# Designing an antibody Fv against a Bacteroides AbiEi-domain protein

The target is an AbiEi antitoxin C-terminal domain-containing protein from Bacteroides, possibly just one domain of it. Its site spans strands and loops, mixing hydrophobic side chains with polar and charged ones.

Target: MNWKREKKNEYIDDCLLSIRSKGRFSFTFDELKNAFDSSEQAIRKKKSRLKADSKIVTIRKNFYIVLPPEYAENGTFPVYLYIDELMRYLKKDYYIGLYSTVALYAAKYQHMEYQIIVQQPIRDFVVGNTKIGFFLIWRKR

Starting Fv: VH: QVQLQQPGAELVKPGASVKLSCKASGYTSTGSNTHWVKQRPGHGLEWIGEIFPELDYINYNEKIQKKATLTADKSSSTAFMQLSSLTSEDSAVYYCARYFPLLFKEVWGAGTTVTVSS VL: DILLTQSPAILSVSPGERVSFSCRASQSVEYGLHWYQQRTNGSPRLLIKYASSLESGIPSRFSGSGSGTDFTLSINSVESEDIANYYCQQVSSSPRTFGSGTKLEIK

The two are predicted to dock like this:
């Protein structure tokens, strides 16, 4: 009886599987805290091991992107799998449709680099071998 | 490498208009956002506005919106700024700066010196 | 419009010294602050974007820090080629605005 509960609570890889089973590719530190009966220090150790094993990427404090094995060494990891959760976490609006317009006319770069249209400054980052940039506009109504 | 070409100088009379150009060269064809910046001696740098033709996006500094009109010609990779109803306060160096999102690169022109004199 | 206050107006240092440039915003710009160098008779040159990101091709002696309203550009060992005016620019709110500048002189 208790072995299933202990196994569920002890293994951070099971937490990743749970997140992925919901169609998600990101999670927050608060979600990790809610998943384990451990100190913050112990949870940060578990998180650091995932990062060392290249299973997650940290681009902002306390926000983690799950990097599937098929994208760790090859291919482009699509930004739209996690961008909505990231922007909600940062409490910033974005325009994915305008991004598609920029990417289409610059086709030779579309599968290696992404540009997200935003109305607030956001620093660029890299996930796997994919570079994510942010182009700032101020939309009038 | 990408370069921006601006005319070196323009001499104009008060009340006239002038159209300044900013042509990009030396790169593959990709969209870009062009900024215009005014520099008067003793007044520092003033942002005029920006234009990204491929996104149908123009944004002006509202204090100078009626003074400047931004346009572009995508086929020649040239951005334009027209200054109207010129006065001596419009005498300045006008820079264009262009950001190429897919190159992650910002490039500056050498500037055009506009002199408004009767 | 967001006002950027740069202090001091003039910095005089000896070659090899560390120098720091201050920029204060009238309201929070988060990380939306760039630093530019402009040599006499030259165009502005982007050094640092988004408070701390060193632009490609800029020497590593340049660095930036800060967020919100208080920002610093640093040169850890000043060289003669660094004689220039230095401007901060906020990009968090339209219109973009520049600070009044700090002139770097060599003693």
């Amino acid at each position: 009886m208790n072995w299933k509960r202990e196994k569920k609570n002890e293994y951070i890889d099971d937490c990743l599987l749970s997140i992925r089973s919901k169609g998600r590719f990101s999670f927050t530190f608060d979600e990790l805290k809610n998943a384990f009966d451990s100190s913050e220090q112990a949870i940060r150790k578990k998180k650091s091991r995932l990062k060392a094993d290249s299973k997650i990427v940290t681009i902002r404090k306390n926000f983690y992107i799950v990097l599937p094995p098929e994208y760790a060494e090859n291919g482009t990891f699509p930004v739209y799998l996690y961008i909505d959760e990231l922007m909600r976490y940062l409490k910033k609006d974005y325009y994915i449709g305008l991004y598609s317009t920029v990417a289409l006319y610059a086709a030779k770069y579309q599968h290696m680099e992404y540009q997200i249209i935003v109305q607030q400054p956001i620093r660029d980052f890299v996930v796997g071998n994919t570079k994510i940039g942010f182009f700032l506009i101020w939309r009038k109504r | 490498q990408v370069q921006l070409q601006q005319p070196g100088a323009e001499l104009v009379k008060p009340g006239a208009s002038v159209k300044l150009s900013c042509k990009a060269s030396g790169y593959t064809s990709t969209g870009s956002n062009t900024h215009w910046v005014k520099q008067r001696p003793g007044h520092g740098l003033e942002w005029i506005g920006e234009i990204f033709p491929e996104l149908d996006y123009i944004n002006y500094n509202e204090k100078i919106q009626k003074k400047a009109t931004l346009t572009a010609d995508k086929s020649s990779s040239t951005a334009f700024m027209q200054l109207s109803s010129l006065t001596s306060e419009d005498s300045a160096v006008y820079y264009c700066a262009r950001y190429f999102p897919l190159l992650f690169k910002e490039v500056w022109g050498a500037g055009t010196t506009v002199t408004v004199s009767s | 419009d967001i006002l950027l206050t740069q202090s001091p107006a003039i910095l005089s240092v000896s070659p090899g010294e560390r120098v720091s440039f201050s920029c204060r915003a009238s309201q929070s710009v988060e990380y939306g602050l760039h630093w530019y160098q402009q040599r006499t008779n030259g165009s502005p040159r982007l050094l640092i974007k988004y408070a701390s990101s060193l632009e490609s091709g800029i020497p590593s002696r340049f660095s930036g820090s800060g967020s919100g309203t208080d920002f610093t550009l640093s040169i850890n060992s000043v060289e003669s080629e660094d004689i220039a005016n230095y401007y901060c620019q906020q990009v968090s709110s339209s219109p973009r605005t520049f600070g009044s500048g700090t002139k770097l002189e060599i003693k």

All complexes here are computer models, and the binding outcomes are predictions drawn from them, not measurements. Numbering is sequential along each chain. Each variant is built on and compared with the reference, the best design so far.

## 1. Heavy-chain 52, 55 and 101

What follows from heavy-chain Phe52 to Tyr, Leu55 to Phe and Pro101 to Leu? On the target, the first touches Phe135, the second Ile117 and Phe135, and the third's backbone hydrogen-bonds to Gln115.

Result: Predicted affinity rises, and this becomes the reference. In a shifted pose, Tyr52 hydrogen-bonds to target Gln115, Phe55's backbone bonds to target Arg139, and Leu101 trades proline's bond for contact with target Phe135. Broader packing may help, though no replacement earns individual credit.

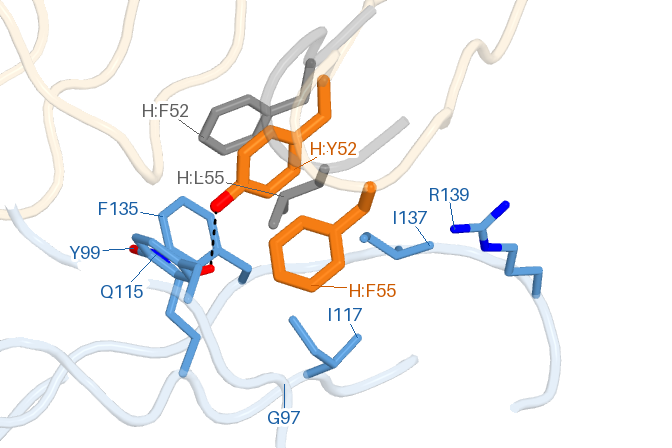
Heavy-chain Leu55 to Phe and Phe52 to Tyr near target Gln115, Ile117 and Phe135, with old side chains gray, new ones orange and target residues blue. These views use one predicted model apiece and draw its polar contacts as dashes; the description keeps to bonds found in a majority of the models.

## 2. Light-chain 30, 52 and 96

Light-chain Glu30 forms a salt bridge with target Lys92, Ser52 grazes target Arg123, and Arg96 lies against target Trp138. How do Glu30 to Gln, Ser52 to Asp and Arg96 to Phe fare?

Result: The variant underperforms in silico, with no reliable pose. All three replacements alter charge, which may contribute.

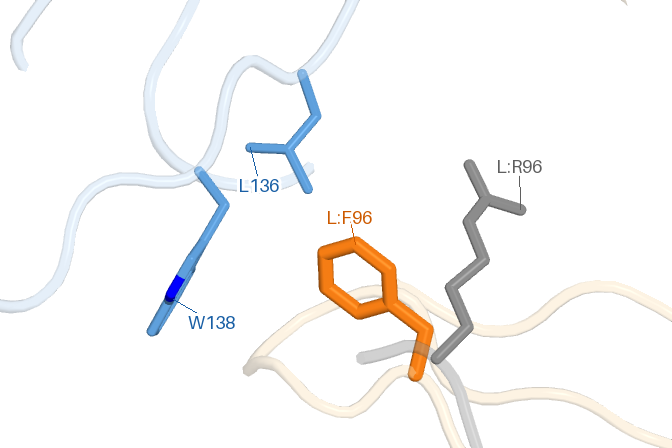
Light-chain Arg96 to Phe beside target Leu136 and Trp138.

## 3. Heavy-chain 30, 50 and 101

What about heavy-chain Thr30 to Tyr, Glu50 to Ser and Leu101 to Arg? Thr30 hydrogen-bonds to target Ser100's backbone, Glu50 skims target Leu136 and Trp138, and Leu101 meets target Gln115 and Phe135.

Result: Predicted affinity falls sharply, and the Fv's placement is uncertain. Putting a charge beside target Phe135 could be costly.

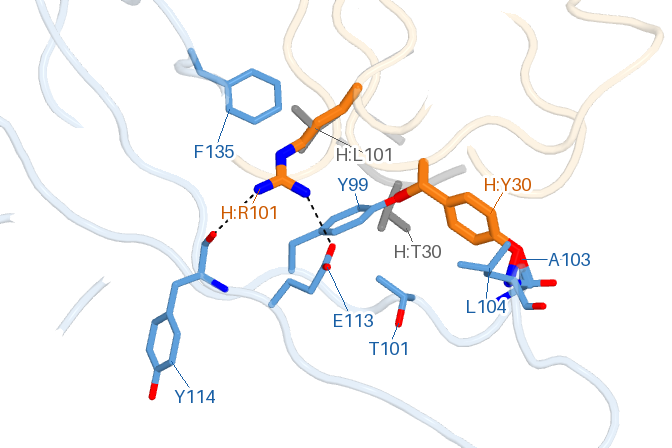
Heavy-chain Leu101 to Arg and Thr30 to Tyr near target Tyr99, Glu113 and Phe135.

## 4. Light-chain 31 and 94

Light-chain Tyr31 rests on target Arg123, and Ser94 on target Trp138. What do Tyr31 to Asp and Ser94 to Leu do?

Result: This is a poorer predicted binder, lacking a dependable pose. Leucine may crowd the tryptophan.

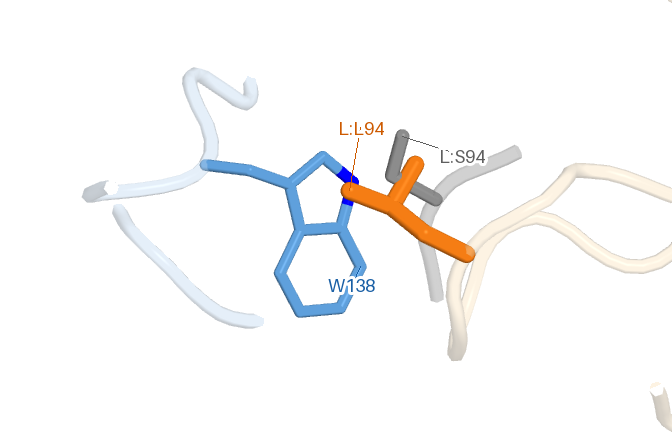
Light-chain Ser94 to Leu beside target Trp138.

## 5. Heavy-chain 52, light-chain 32 and 50

How does heavy-chain Tyr52 to Ser combine with light-chain Gly32 to His and Tyr50 to Arg? Tyr52 contacts target Gln115, Phe135 and Ile137, Gly32 brushes target Pro121, and Tyr50 covers target Pro121 and Arg123.

Result: The combination is predicted to diminish binding greatly. No trustworthy pose emerges, but losing two rings and placing arginine near target Arg123 are plausible costs.

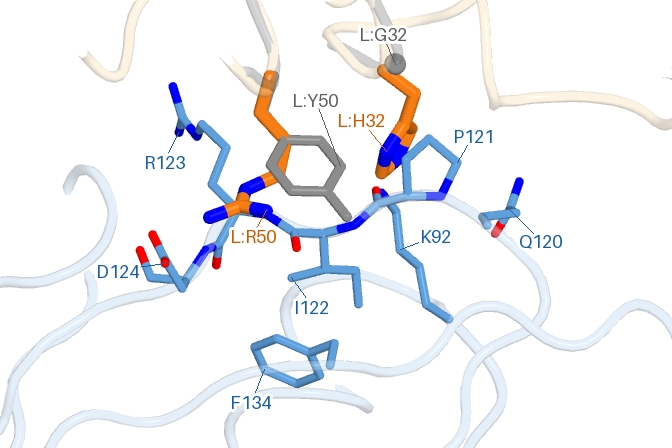
Light-chain Tyr50 to Arg and Gly32 to His, overlaid on the earlier pose, near target Pro121 and Arg123.

## 6. Heavy-chain 31 and 102, light-chain 31 and 91

Heavy-chain Gly31 grazes target Tyr99, Gln115 and Phe135, and Leu102 meets target Thr101 and Met112. Light-chain Tyr31 touches target Arg123, and Val91 target Leu136. What comes of Gly31 to Pro, Leu102 to Ser, Tyr31 to Asp and Val91 to Leu?

Result: The variant outperforms in silico and becomes the reference. Pro31 settles against target Tyr99 and Gln115, and Leu91 adds target Pro121. Hydrogen bonds join Ser102's backbone to target Lys131 and heavy-chain Tyr99 to target Asp124. These gains probably outweigh Asp31's reduced contact.

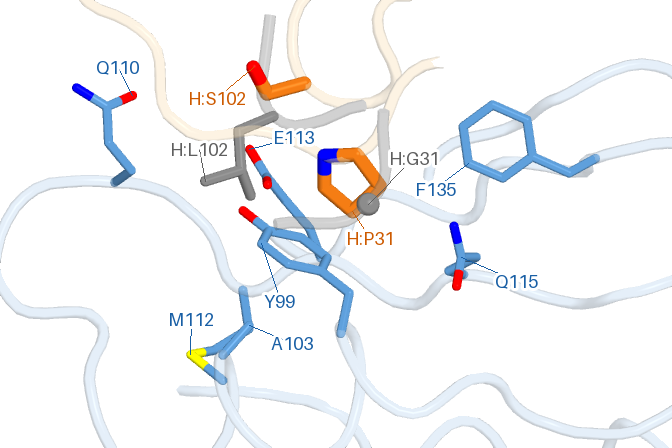
Heavy-chain Leu102 to Ser and Gly31 to Pro near target Tyr99, Met112 and Gln115.

## 7. Heavy-chain 31, 52 and 55

What happens with heavy-chain Pro31 to Trp, Tyr52 to Leu and Phe55 to Met? All three currently contact target Gln115, among other residues.

Result: Predicted affinity is about level, and the reference stays. Trp31 and Leu52 meet target Phe135, and Met55 target Ile117 and Ile137. Hydrophobic packing may offset Tyr52's lost hydrogen bond.

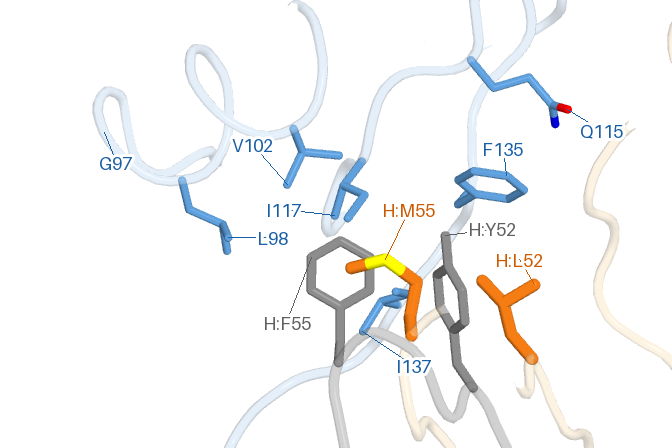
Heavy-chain Phe55 to Met and Tyr52 to Leu near target Ile117, Phe135 and Ile137.

## 8. Heavy-chain 52 and 101, light-chain 31 and 92

Heavy-chain Tyr52 and Leu101 share target Gln115 and Phe135, while light-chain Asp31 and Ser92 skim target Pro121. How do Tyr52 to Phe, Leu101 to Phe, Asp31 to Tyr and Ser92 to Phe compare?

Result: They perform much like the reference in silico and are not kept. As the pose shifts, hydrogen bonds to target Asp124 and Lys131 disappear, while new ones to target Gln115, Trp138 and Arg139 seemingly compensate.

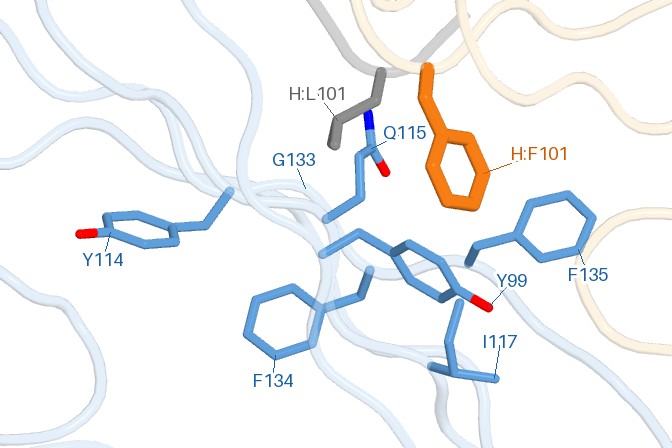
Heavy-chain Leu101 to Phe near target Tyr99, Gln115 and Phe135.

## 9. Heavy-chain 99, light-chain 94

Heavy-chain Tyr99 hydrogen-bonds to target Asp124 and leans on target Phe135; light-chain Ser94 touches target Trp138. What follows from Tyr99 to Gln and Ser94 to Ile?

Result: This is a far poorer predicted binder, without a credible pose. Losing the ring, crowding the tryptophan, or both could be responsible.

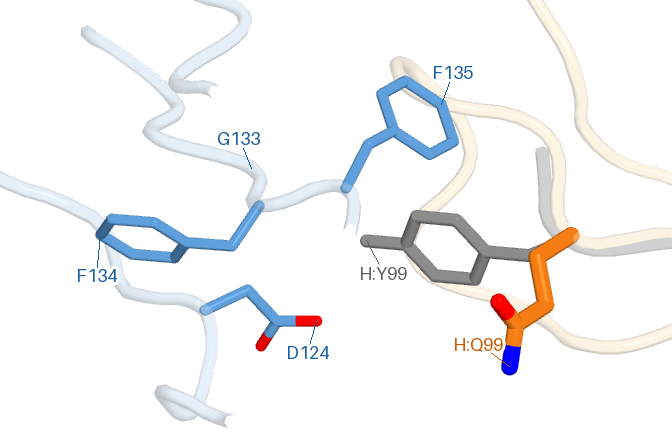
Heavy-chain Tyr99 to Gln, overlaid on the earlier pose, near target Asp124 and Phe135.

## 10. Heavy-chain 54 and 99, light-chain 92

What about heavy-chain Glu54 to Thr and Tyr99 to Leu, with light-chain Ser92 to Leu? The tyrosine spans target Asp124 and Phe135. Glu54 only brushes target Tyr99 and Gln115, and Ser92 target Pro121 and Trp138.

Result: Predicted affinity falls steeply, leaving the pose unresolved. Leucine cannot supply tyrosine's hydrogen bond, a likely cost, though not tested alone.

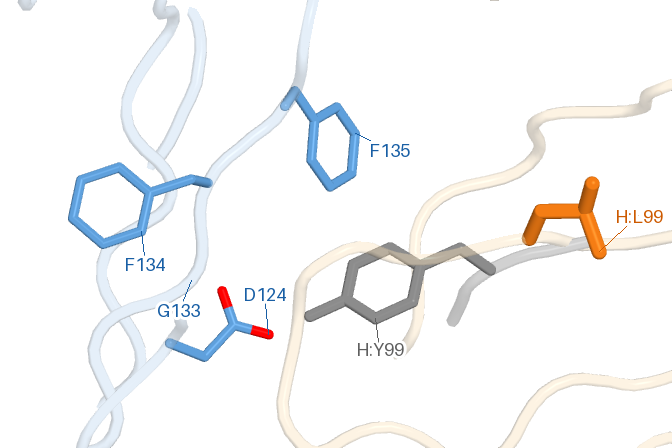
Heavy-chain Tyr99 to Leu near target Asp124 and Phe135.

## 11. Heavy-chain 32 and 104

Heavy-chain Ser32 grazes target Phe135, while Phe104 sits among target Asp124, Phe125, Val126, Lys131 and Ile132. What do Ser32 to Met and Phe104 to Asn do?

Result: Predicted binding hardly changes, and the reference stands. Met32 has no stable contact and Asn104 only faint ones, suggesting the ring is dispensable.

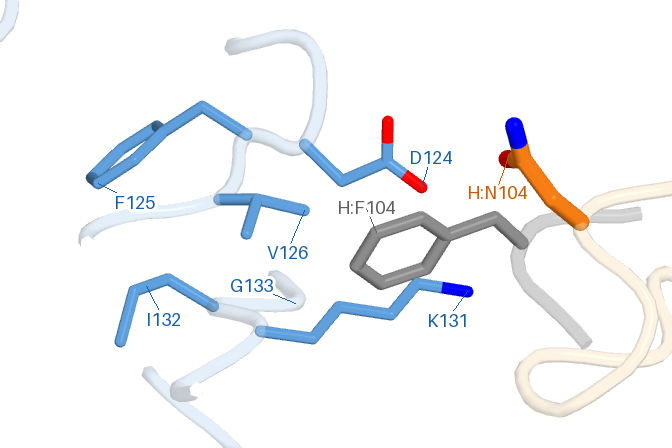
Heavy-chain Phe104 to Asn near target Asp124, Val126 and Lys131.

## 12. Heavy-chain 52 and 57

How do heavy-chain Tyr52 to Phe and Tyr57 to Thr fare? Both tyrosines touch target Ile137, and they hydrogen-bond to target Gln115 and target Trp138's backbone, respectively.

Result: The pair underperforms in silico. Both bonds vanish, and the shifted pose also loses bonds to target Asp124 and Lys131. Variant 8 tolerates Phe52, so suspicion leans toward Thr57.

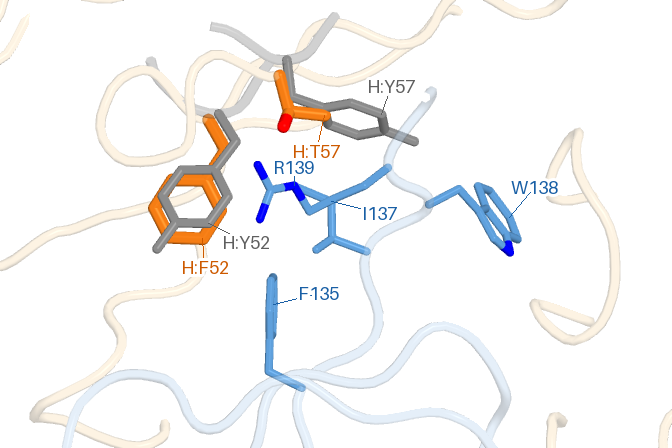
Heavy-chain Tyr52 to Phe and Tyr57 to Thr near target Ile137 and Trp138, with the old binder overlaid on the new pose.

## 13. Heavy-chain 52 and 102, light-chain 49 and 50

Heavy-chain Tyr52 and Ser102 hydrogen-bond to target Gln115 and Lys131, respectively. Light-chain Lys49 forms a salt bridge with target Asp124, and Tyr50 covers target Pro121 through Arg123. What comes of Tyr52 to Glu, Ser102 to Asp, Lys49 to Arg and Tyr50 to Lys?

Result: They are predicted to diminish binding severely, with no convincing pose. Charged groups may be poor substitutes for the two packing rings.

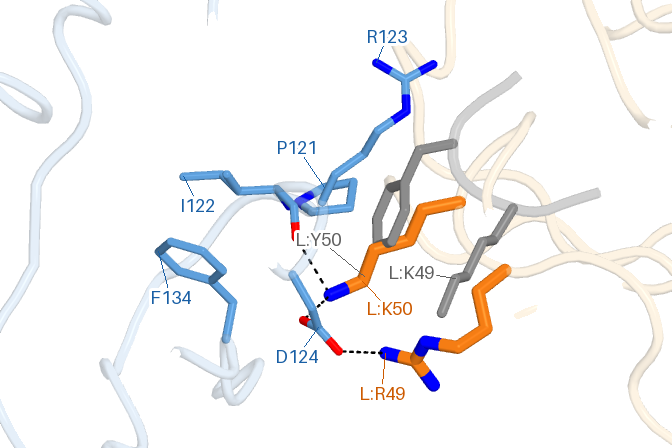
Light-chain Tyr50 to Lys and Lys49 to Arg near target Pro121, Arg123 and Asp124.

## 14. Heavy-chain 104, light-chain 91

What happens with heavy-chain Phe104 to Leu and light-chain Leu91 to Phe? Phe104 contacts target Asp124 through Val126, Lys131 and Ile132; Leu91 meets target Pro121 and Leu136.

Result: This better predicted binder becomes the reference. Leu104 keeps target Asp124 and Lys131, and Phe91 only target Pro121, so their contacts do not explain the gain. Neighbors may contribute: heavy-chain Phe55 reaches target Tyr99, and heavy-chain Leu101 exchanges target Gln115 for Glu113 and Lys131.

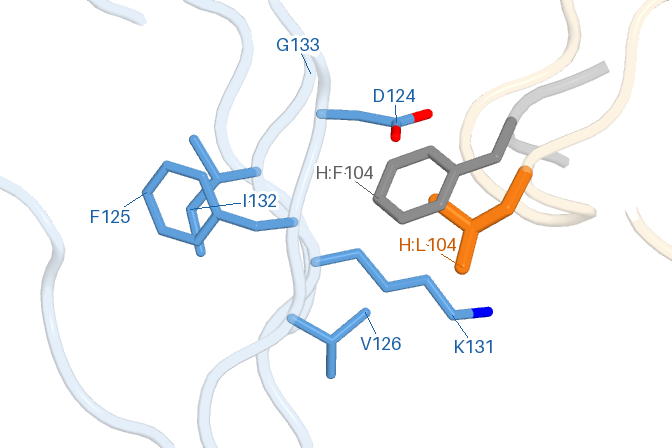
Heavy-chain Phe104 to Leu near target Asp124 and Lys131.

## 15. Heavy-chain 103, light-chain 53 and 92

Heavy-chain Leu103 has no lasting target contact. Light-chain Ser53 skims target Arg123, and Ser92 target Pro121 and Trp138. How do Leu103 to Tyr, Ser53 to Thr and Ser92 to Leu compare?

Result: Predicted affinity holds roughly steady, so none is kept. Thr53 presses against target Arg123, while Leu92 meets target Pro121 and bonds through its backbone to target Trp138. These extra contacts bring no evident benefit.

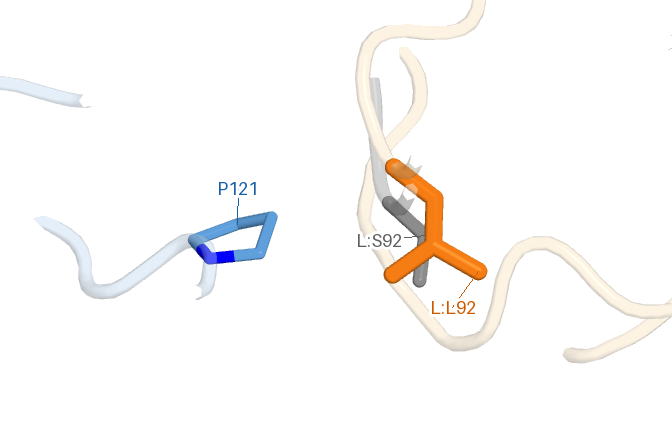
Light-chain Ser92 to Leu beside target Pro121.

## 16. Heavy-chain 55 and 102

What about heavy-chain Phe55 to Ile and Ser102 to His? Phe55 lies against target Tyr99, Ile117 and Ile137, and Ser102's backbone hydrogen-bonds to target Lys131.

Result: Predicted affinity falls. His102's backbone adds a bond to target Glu113, but Ile55 touches only target Leu98. Branched isoleucine may lack the reach of phenylalanine or methionine.

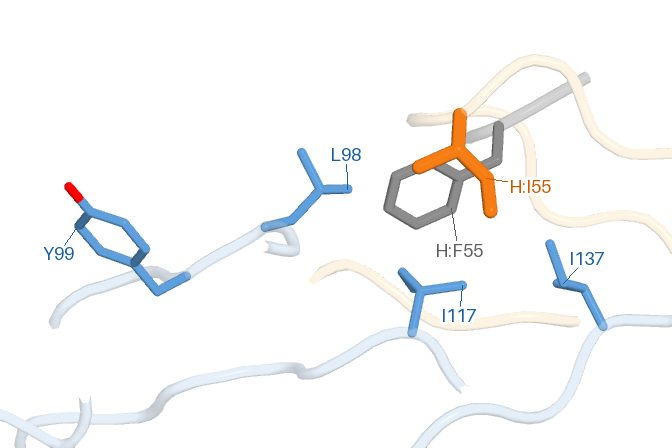
Heavy-chain Phe55 to Ile near target Leu98, Ile117 and Ile137.

## 17. Heavy-chain 101, light-chain 93

Heavy-chain Leu101 contacts target Glu113, Lys131, Gly133 and Phe135; light-chain Ser93 brushes target Trp138. What do Leu101 to Phe and Ser93 to Pro do?

Result: The variant underperforms badly in silico. Both new residues make contact, but heavy-chain Tyr99 loses target Phe135 and light-chain Arg96 loses target Trp138. Since variant 8 accommodates Phe101, loop distortion by proline or the altered surroundings may be responsible.

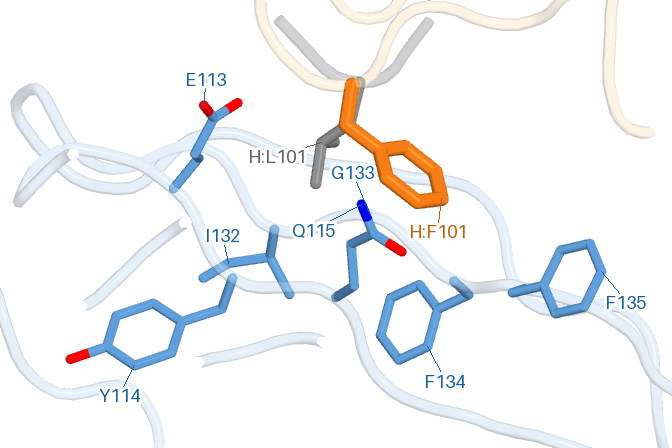
Heavy-chain Leu101 to Phe near target Gln115, Phe134 and Phe135.

## The overall best and what the target favors

Variant 14 is the best design: VH: QVQLQQPGAELVKPGASVKLSCKASGYTSTPSNTHWVKQRPGHGLEWIGEIYPEFDYINYNEKIQKKATLTADKSSSTAFMQLSSLTSEDSAVYYCARYFLSLLKEVWGAGTTVTVSS VL: DILLTQSPAILSVSPGERVSFSCRASQSVEDGLHWYQQRTNGSPRLLIKYASSLESGIPSRFSGSGSGTDFTLSINSVESEDIANYYCQQFSSSPRTFGSGTKLEIK

It carries heavy-chain Pro31, Tyr52, Phe55, Leu101, Ser102 and Leu104, plus light-chain Asp31 and Phe91. It is a far better predicted binder than the start, with moderate confidence in its modeled interface.

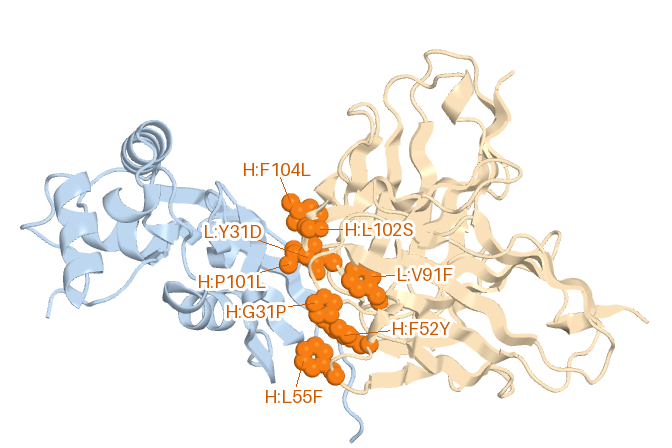
The whole final complex, with the target pale blue, the binder pale orange and side chains differing from the start as orange spheres.

Because replacements come in groups, preferences at single positions are inferences. In the heavy chain, the predictions favor hydrophobic or aromatic side chains at 52, 55 and 101, around target Ile117, Phe135 and Ile137. Tyrosines at 57 and 99 combine packing with hydrogen bonds to target Trp138 and Asp124, respectively. Ser102 offers a backbone bond to target Lys131, and leucine suffices at 104.

In the light chain, they favor positive Lys49 beside target Asp124, aromatic Tyr50 and Phe91 over target Pro121, and small Ser94 with long Arg96 against target Trp138.

The predictions disfavor combinations that put charge at heavy-chain 52 or 101 or light-chain 50, remove heavy-chain Tyr57 or Tyr99, or place isoleucine at heavy-chain 55. The same caution applies to bulk at light-chain 94 and proline at light-chain 93.